# Fitting an antibody to a DUF4375 surface

This site on a DUF4375 domain-containing protein from Bacillales poses a mixed chemical problem. Its helices and loops set aromatic rings among acidic and basic side chains, so a binder must cover hydrophobic surface while finding partners for the polar groups it screens from water.

Target sequence: MALVTMKQAEFDALSDERLGWACVESTLLGIRGKDAAAKTQVIANLNRSQQALCMFRVFYDHAKNSASEYYSWVAYLLQMPGYWAGVVGGLRFFDDQSMMQLLEETKQIIEERNSRLHIQMEAASFKDLEEDNELSHAVNRLYERFQEMVPASLKRISSFIRTNHQDFVVLEK

Starting antibody Fv: VH: QITLKESGPTLVKPTQTLTLTCTFSGFDLYGAEIQVSWIRQPPGKALEWLASIYFPDRKYYNPSLKSRLTVTKDTSKNQVVLTMTNMDPVDTATYYCARMYLSKDIYWGQGTLVTVSS VL: DIQMTQSPSSLSTSVGDRVTITCRASQDVRKYLAWYQQKPGKAPKLLIYDAKNLFSGVASRFSGSGSGTDFTFTISSLQPEDVATYFCQQNRTREWTFGQGTKLEIK

Structure prediction before any mutation:
């Protein structure tokens, strides 16, 4: 299990968002493009704090870009039970109750719609939002709440990293 | 600046397997709803979609050719690879790769002509 | 699958004329229709996306309209450099389908 090496000055100066990313960047970039089994194996070998942060970044870094990417990415996570459980588990580890509730509301909206329309989760795409006004309205409101919550979620994680840096980094003088 | 370039053999014998590589720059396959597709065009004929791969590793194939097609990616090299088995002279065409984000930003490679003959 | 039918298959007209090409989809493709220009030996060039939106860098004489199953592509005043084959493509589904093309020539 390898920790990221980082200079003390860099660690102290990074923003909430950049600190979280810097701690997992090499791991997440190293598994990009690999199959699900390989990704799962790499993440399983991390310590608990690293696992929680990796799973949060897997969710956040894709979901943050737009309402349509939030929708598409949550739909993807929902069809991947191990990934969904990992994301929820990561939020629970950081005690991020608001974001957990938001994801559960998003899940319920997507699943209820897909069941009513006999749609497989694998068919989800941004075009659903362009073709279904009711879904689009609901997703846009969920995404607005997501954006409002993000600063607190990032701060919660960066505070954890700063008080538990030994789980994430080896600091150099 | 988004670019795509197809590479591979220009001549293939009947029954052989064709492997084509799309090398791209200016984007990666990390974002949701980014799609790379393979399309071919026989001389003087219409374009025919072959296969697509998009984030994270979803793949779609032309149903009439599905048994002969495989699409994969190598994100470390910024490449998407098409494999097509049991080539026949009717498969002679220019092969293109193209990238689409949502339904808006569609960019094509220059294409590569593949001739299938004995 | 969704079939795309273009009309006409070829067209010969004069510089300065208005050109109209139509595309019909066998199923509702909403707005998800693109128009391309292709010159001999060259890759297709995107002109119009989402039925009516001009792609970046494309001349304003090109336009598109329609939704659902019936779409129209227009060149307001034909120029010599517009000699090419034009075709439509639906991308509502992940299985793309293309029109057969319309070859445009100058008289």
């Amino acid at each position: 299990m390898a920790l990221v090496t980082m200079k003390q000055a860099e660690f102290d100066a990074l923003s909430d968002e950049r600190l979280g990313w810097a701690c997992v960047e090499s791991t997440l970039l190293g598994i990009r493009g690999k199959d699900a089994a390989a990704k799962t194996q790499v993440i399983a070998n991390l310590n608990r704090s690293q696992q929680a942060l990796c799973m949060f970044r897997v969710f956040y870094d894709h979901a943050k870009n737009s309402a349509s990417e939030y929708y598409s990415w949550v739909a993807y996570l929902l069809q991947m039970p191990g990934y969904w459980a990992g994301v929820v588990g990561g939020l629970r580890f950081f005690d991020d109750q608001s974001m957990m509730q938001l994801l559960e509301e998003t899940k319920q909206i997507i699943e209820e719609r897909n069941s009513r329309l006999h749609i497989q989760m694998e068919a989800a795409s941004f075009k659903d939002l362009e073709e279904d006004n009711e879904l689009s309205h609901a997703v846009n409101r969920l995404y607005e709440r997501f954006q409002e919550m993000v600063p607190a979620s990032l701060k919660r994680i960066s505070s954890f990293i700063r008080t538990n840096h030994q789980d994430f980094v080896v600091l150099e003088k | 600046q988004i670019t795509l370039k197809e590479s591979g053999p220009t001549l293939v014998k009947p029954t052989q397997t064709l492997t084509l590589t799309c090398t791209f720059s200016g984007f990666d396959l990390y974002g949701a709803e980014i799609q790379v597709s393979w399309i071919r065009q026989p001389p003087g004929k219409a374009l025919e979609w072959l296969a697509s791969i998009y984030f994270p590793d979803r793949k779609y194939y032309n149903p009439s050719l599905k048994s002969r097609l495989t699409v994969t990616k190598d994100t470390s090299k910024n490449q998407v690879v098409l494999t097509m088995t049991n080539m026949d002279p009717v498969d002679t065409a220019t092969y293109y790769c193209a990238r689409m984000y949502l339904s808006k930003d569609i960019y094509w490679g220059q294409g590569t002509l593949v001739t299938v003959s004995s | 699958d969704i079939q795309m039918t273009q009309s006409p298959s070829s067209l010969s007209t004069s510089v300065g004329d208005r050109v109209t090409i139509t595309c019909r989809a066998s199923q509702d493709v909403r707005k998800y229709l693109a128009w391309y220009q292709q010159k001999p030996g060259k890759a297709p060039k995107l002109l119009i996306y989402d039925a009516k939106n001009l792609f970046s860098g494309v001349a304003s004489r090109f336009s598109g309209s329609g939704s659902g199953t019936d779409f129209t592509f227009t060149i307001s005043s034909l120029q010599p450099e517009d000699v090419a084959t034009y075709f439509c493509q639906q991308n509502r589904t992940r299985e793309w389908t293309f029109g057969q093309g319309t070859k445009l020539e100058i008289k």

Every structure here, like every gain or loss in binding, is a computational estimate rather than a measurement. Numbering is sequential along each chain. Each variant is made from, and compared with, the best design so far: the incumbent.

## Variant 1

With heavy-chain F55Y, binding is predicted to improve. The CDR-H2 ring still rests against target His62 and Trp73, but now also meets Arg32 and hydrogen-bonds to His62. The added hydroxyl plausibly outweighs the loss of heavy-chain Tyr30's backbone bond to that histidine. This variant becomes the incumbent.

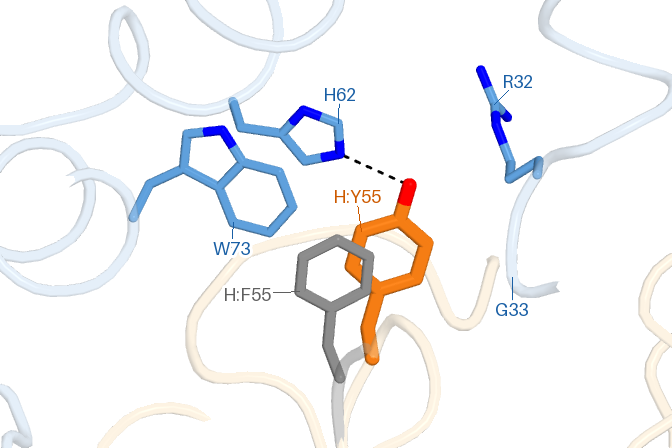
Heavy-chain F55Y, with the old side chain gray, the new one orange, and target Arg32, Gly33, His62 and Trp73 blue. These views use one predicted model apiece and draw its polar contacts as dashes; a bond that most other predictions lack is treated as absent in the text.

## Variant 2

Heavy-chain R58Y + L102K with light-chain R92Y outperforms the incumbent in predicted binding. In CDR-H2, heavy-chain Tyr58 keeps arginine's contact with target Tyr76, adds Glu122 and hydrogen-bonds to Gln79. In CDR-H3, heavy-chain Lys102 lies against target Phe126, as leucine did. Light-chain Tyr92 gives up a salt bridge to target Glu131, which gains a hydrogen bond from light-chain Tyr32. Credit cannot be divided, and all three swaps carry forward.

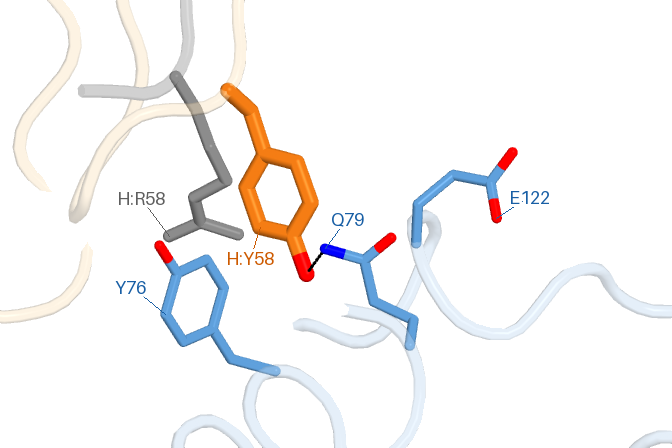
Heavy-chain R58Y beside target Tyr76, Gln79 and Glu122.

## Variant 3

Heavy-chain K102F with light-chain R30N + R94K is expected to be detrimental to binding. Heavy-chain Phe102 maintains contact with target Phe126. However, light-chain Asn30 loses the salt bridge to target Glu131, and light-chain Lys94 loses hydrogen bonds to the backbone of target Glu122 and Ala124. Arginine's reach and branched donor group may matter at both positions. The incumbent stays.

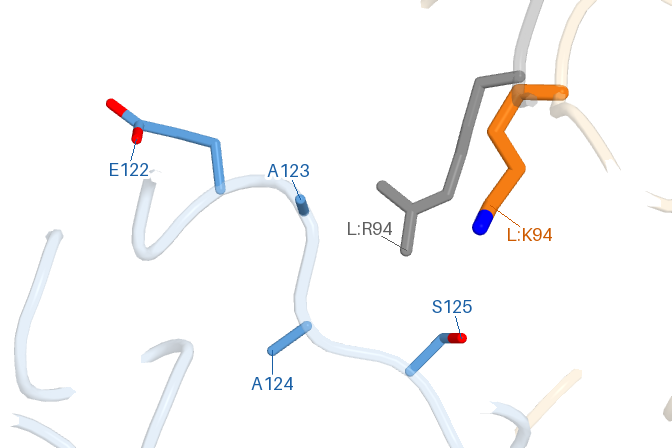
Light-chain R94K beside target Glu122 through Ser125.

## Variant 4

For heavy-chain P56Y + K102L with light-chain Y92W, modelled binding deteriorates sharply. Heavy-chain Pro56 sits against target Trp73 and Tyr76, whereas tyrosine keeps only Tyr76. Heavy-chain Leu102 still meets target Phe126, and light-chain Trp92 adds packing on target Lys127 and Glu131. Elsewhere, light-chain Asp50 approaches target Glu130, so charge repulsion may compound a poorer CDR-H2 fit. None of the swaps is kept.

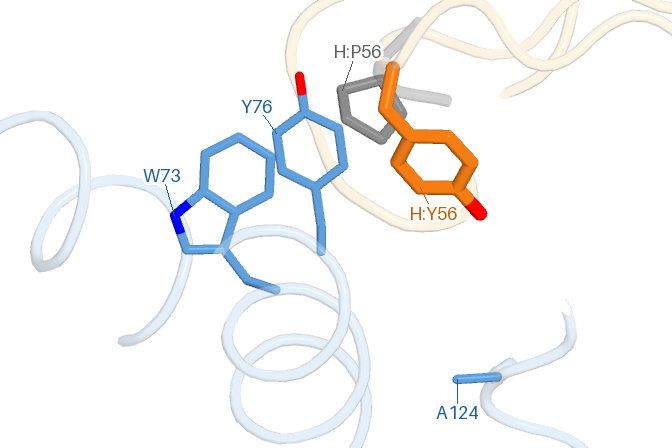
Heavy-chain P56Y near target Trp73, Tyr76 and Ala124.

## Variant 5

Heavy-chain G31L + I34L + Y58R outperforms the incumbent in computed binding. Where glycine had no lasting contact, heavy-chain Leu31 in CDR-H1 lies against target Asn65 and Glu69, and heavy-chain Glu33 gains a backbone bond to that glutamate. Heavy-chain position 34 remains off the interface, while the restored Arg58 only grazes the target. A better-seated CDR-H1 may outweigh the lost tyrosine contacts. This is the new incumbent.

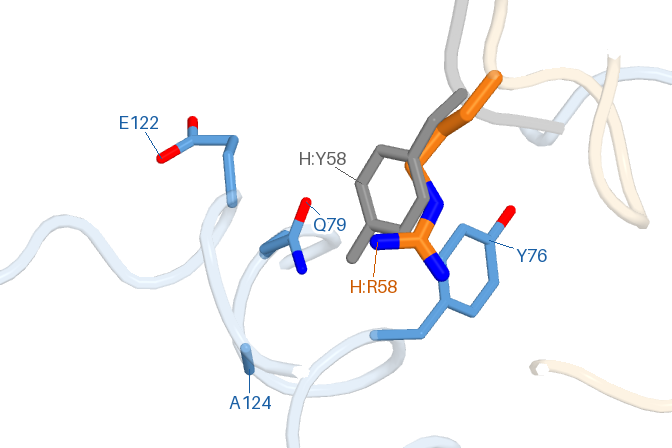
Heavy-chain Y58R near target Tyr76, Gln79, Glu122 and Ala124.

## Variant 6

Heavy-chain L31K + E33A with light-chain N91W is predicted to be severely detrimental to binding. In the incumbent, heavy-chain Leu31 and Glu33 engage the target around Glu69, and light-chain Asn91 bonds through its backbone to target Lys127. The variant yields no reliable bound arrangement, so contacts cannot identify the cause. It is discarded.

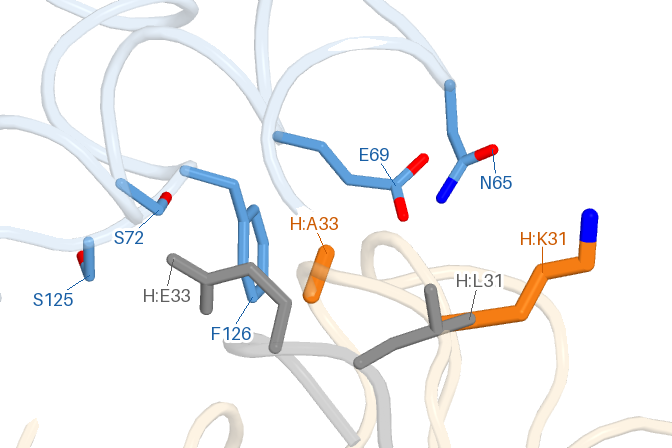
Heavy-chain L31K + E33A with target Asn65, Glu69, Ser72, Ser125 and Phe126.

## Variant 7

With heavy-chain E33A alone, predicted binding deteriorates steeply. The glutamate hydrogen-bonds to target Ser72 and the backbone of Phe126, while nestling against both and Ser125. Alanine retains only the backbone bond to target Glu69. The side chain apparently ties two stretches of the target together, and its removal could explain much of the previous result. Glutamate stays.

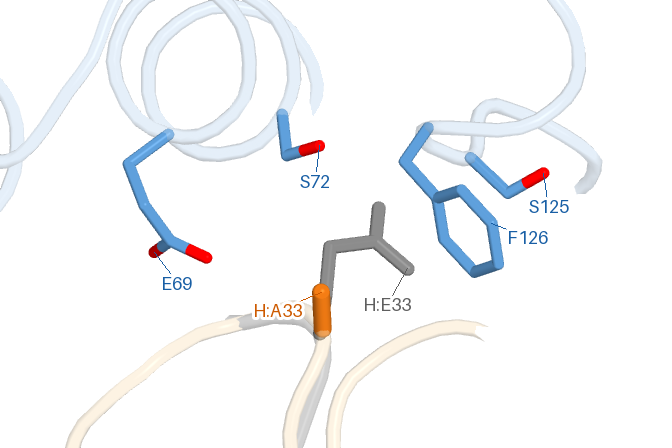
Heavy-chain E33A among target Glu69, Ser72, Ser125 and Phe126.

## Variant 8

Heavy-chain L31G + L34V with light-chain Y92R underperforms the incumbent in modelled binding. Heavy-chain Gly31 surrenders the packing on target Asn65 and Glu69, and its neighbours lose backbone bonds to the target. Heavy-chain Val34, like leucine, makes no lasting contact. Light-chain Arg92 recovers its salt bridge to target Glu131, which seemingly cannot offset a looser CDR-H1. The incumbent holds.

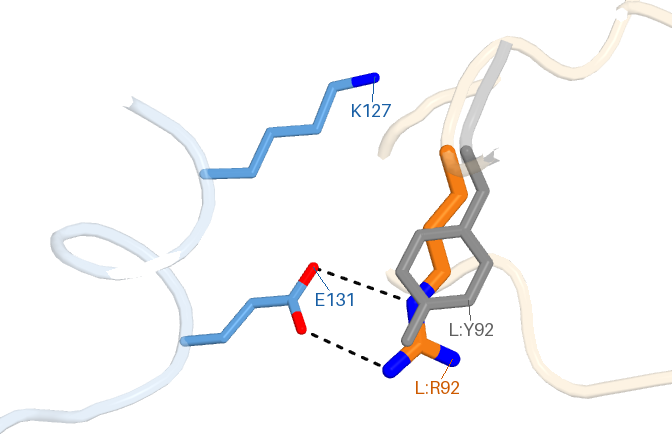
Light-chain Y92R beside target Lys127 and Glu131.

## Variant 9

Heavy-chain E33W is expected to be strongly detrimental to binding. Tryptophan spreads over target Tyr71, Ser72 and Ala124 through Phe126, and hydrogen-bonds to Ser68. Yet glutamate's bonds to target Glu69, Ser72 and Phe126 disappear. Since small and large replacements both suffer, specific hydrogen bonding seems more important here than bulk. The swap is dropped.

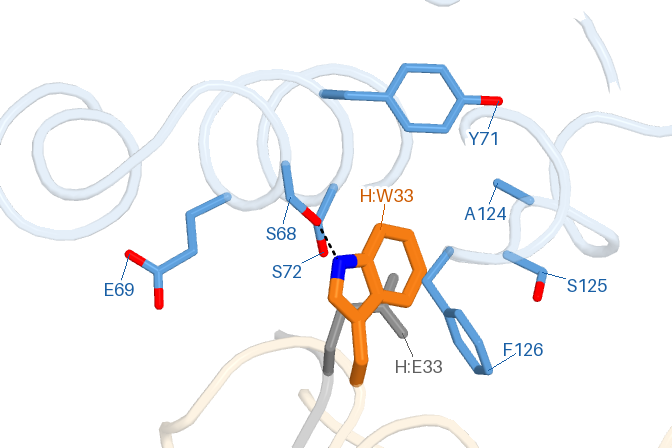
Heavy-chain E33W among target Ser68, Tyr71, Ser72 and Phe126.

## Variant 10

For heavy-chain A32H + Y55F with light-chain T93R, computed binding deteriorates. Heavy-chain His32 reaches target His62 and Trp73 but loses alanine's backbone bond to Glu69, and heavy-chain Leu31 loses its packing. Heavy-chain Phe55 relinquishes target Arg32 and Gly33. Light-chain Arg93 adds a salt bridge to target Asp128, apparently too little compensation. The incumbent remains.

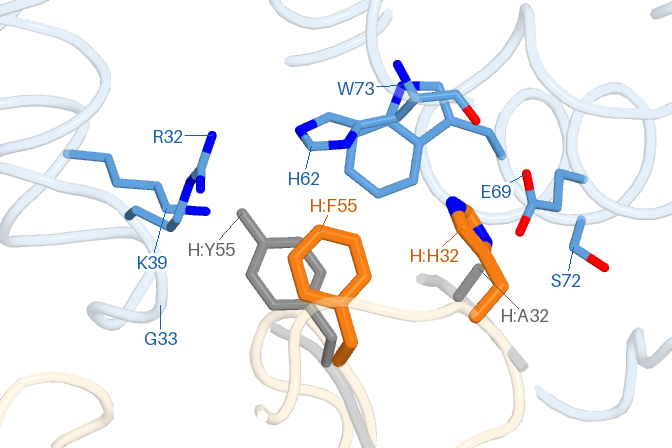
Heavy-chain A32H + Y55F with target Arg32, Gly33, His62, Glu69 and Trp73.

## Variant 11

Heavy-chain Y101H underperforms the incumbent in predicted binding. This CDR-H3 tyrosine touches and hydrogen-bonds to target Glu69, whereas histidine makes no lasting contact, probably because it is too short. Heavy-chain Ala32 and Glu33 also lose packing against target Ser72, suggesting that the two loops support each other. Tyrosine is retained.

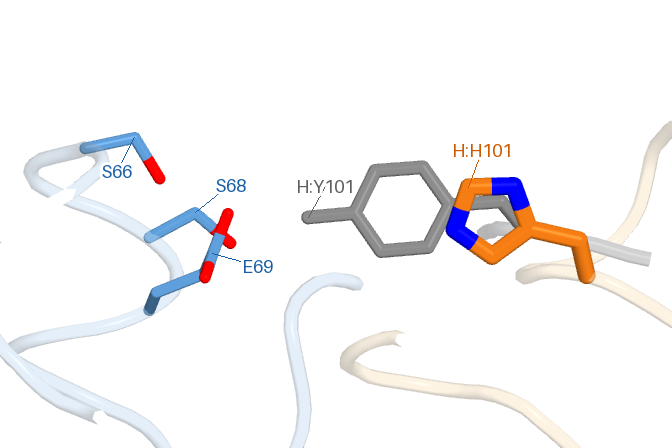
Heavy-chain Y101H near target Ser66, Ser68 and Glu69.

## Variant 12

Heavy-chain A32K is predicted to be detrimental to binding. Lysine preserves alanine's contacts with target Glu69 and Ser72 and adds packing on Trp73 and Tyr76. The contacts do not explain the decline, although partly burying a charge could be costly. Alanine stays.

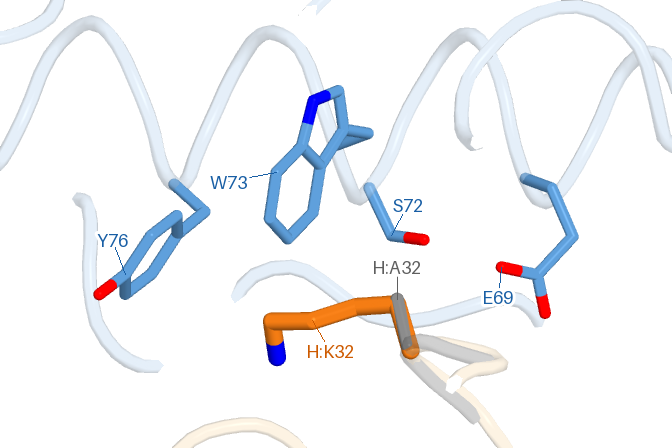
Heavy-chain A32K beside target Glu69, Ser72, Trp73 and Tyr76.

## Variant 13

For heavy-chain L31N + Y55S with light-chain R30Y, modelled binding deteriorates greatly. The swaps remove the leucine covering target Asn65 and Glu69, the ring against His62 and Trp73, and the charge paired with Glu131. No dependable complex emerges, so the new contacts are unknown. The incumbent is unchanged.

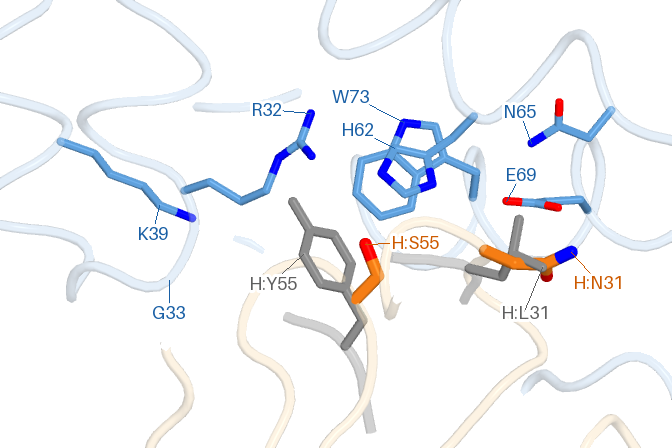
Heavy-chain L31N + Y55S with target Arg32, His62, Asn65, Glu69 and Trp73.

## Variant 14

Heavy-chain K102F with light-chain Y92F + T93L falls far below the incumbent in predicted binding. Heavy-chain Phe102 still meets target Phe126 but replaces lysine's hydrogen bond to Ser68 with packing, and heavy-chain Ser103 loses contact with target Phe126. Both light-chain positions contact the target as before. Each swap removes a polar group, but the modest contact changes hardly explain so large a drop. None carries forward.

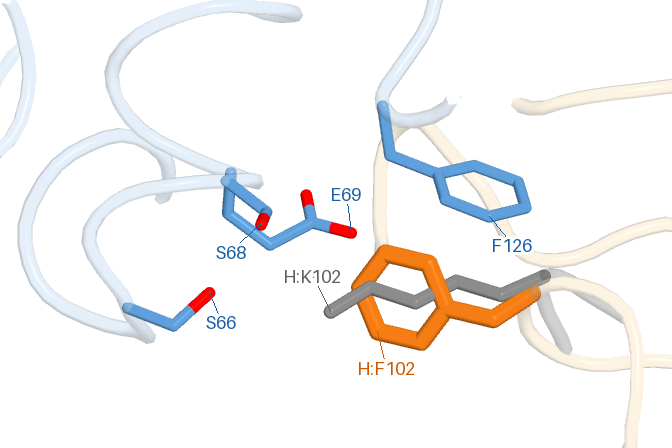
Heavy-chain K102F near target Ser66, Ser68, Glu69 and Phe126.

## Variant 15

Heavy-chain Y30F + Y101T with light-chain R94E is expected to be severely detrimental to binding. In the incumbent, these tyrosines hydrogen-bond to target His62 and Glu69 respectively, and the arginine to the backbone of Glu122. Losing those bonds and adding an acid near an acidic surface could both hurt, but the modelled arrangement is too uncertain to tell. The incumbent stands.

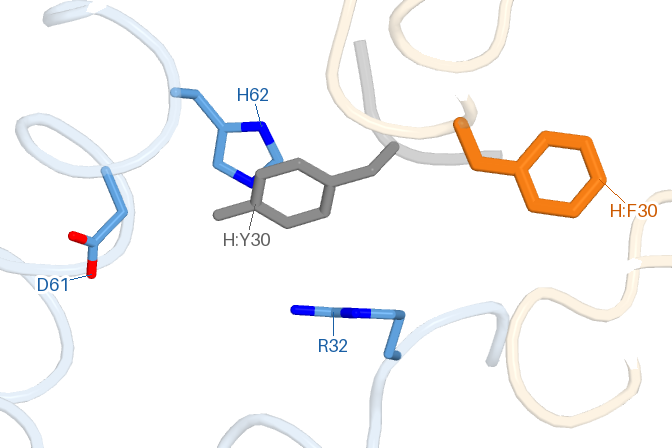
Heavy-chain Y30F beside target Arg32, Asp61 and His62.

## The resulting design

Variant 5 is the overall best, with a confidently modelled interface and far better predicted binding than the start. It carries heavy-chain G31L + I34L + F55Y + L102K and light-chain R92Y.

Final sequence: VH: QITLKESGPTLVKPTQTLTLTCTFSGFDLYLAELQVSWIRQPPGKALEWLASIYYPDRKYYNPSLKSRLTVTKDTSKNQVVLTMTNMDPVDTATYYCARMYKSKDIYWGQGTLVTVSS VL: DIQMTQSPSSLSTSVGDRVTITCRASQDVRKYLAWYQQKPGKAPKLLIYDAKNLFSGVASRFSGSGSGTDFTFTISSLQPEDVATYFCQQNYTREWTFGQGTKLEIK

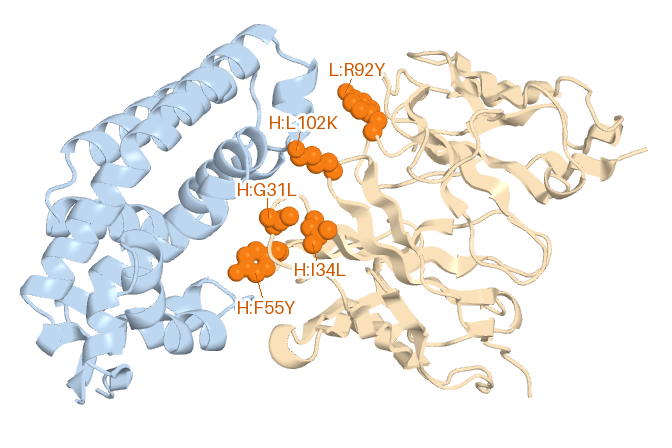
The whole final complex, with the target pale blue, the binder pale orange and side chains that differ from the start as orange spheres.

## What this target wants

On the heavy chain, single swaps show that the predictions favor Glu33 bridging target Ser72 and Phe126, Tyr101 reaching target Glu69, Tyr55 against target His62 and Trp73, and a small Ala32. Grouped swaps give less direct support to hydrophobic Leu31, compact Pro56 and hydrogen-bonding Lys102 on the same chain.

The favored light chain offers Arg30, Lys31 and Tyr32 to the target's acidic Glu130 and Glu131, and Arg94 to the backbone of target Glu122, though none was tested alone.

The predictions argue against replacing heavy-chain Glu33, shortening hydrogen-bond donors or enlarging heavy-chain Ala32. Extra packing or a new salt bridge is no assurance of better predicted binding, especially when existing hydrogen bonds are lost in exchange.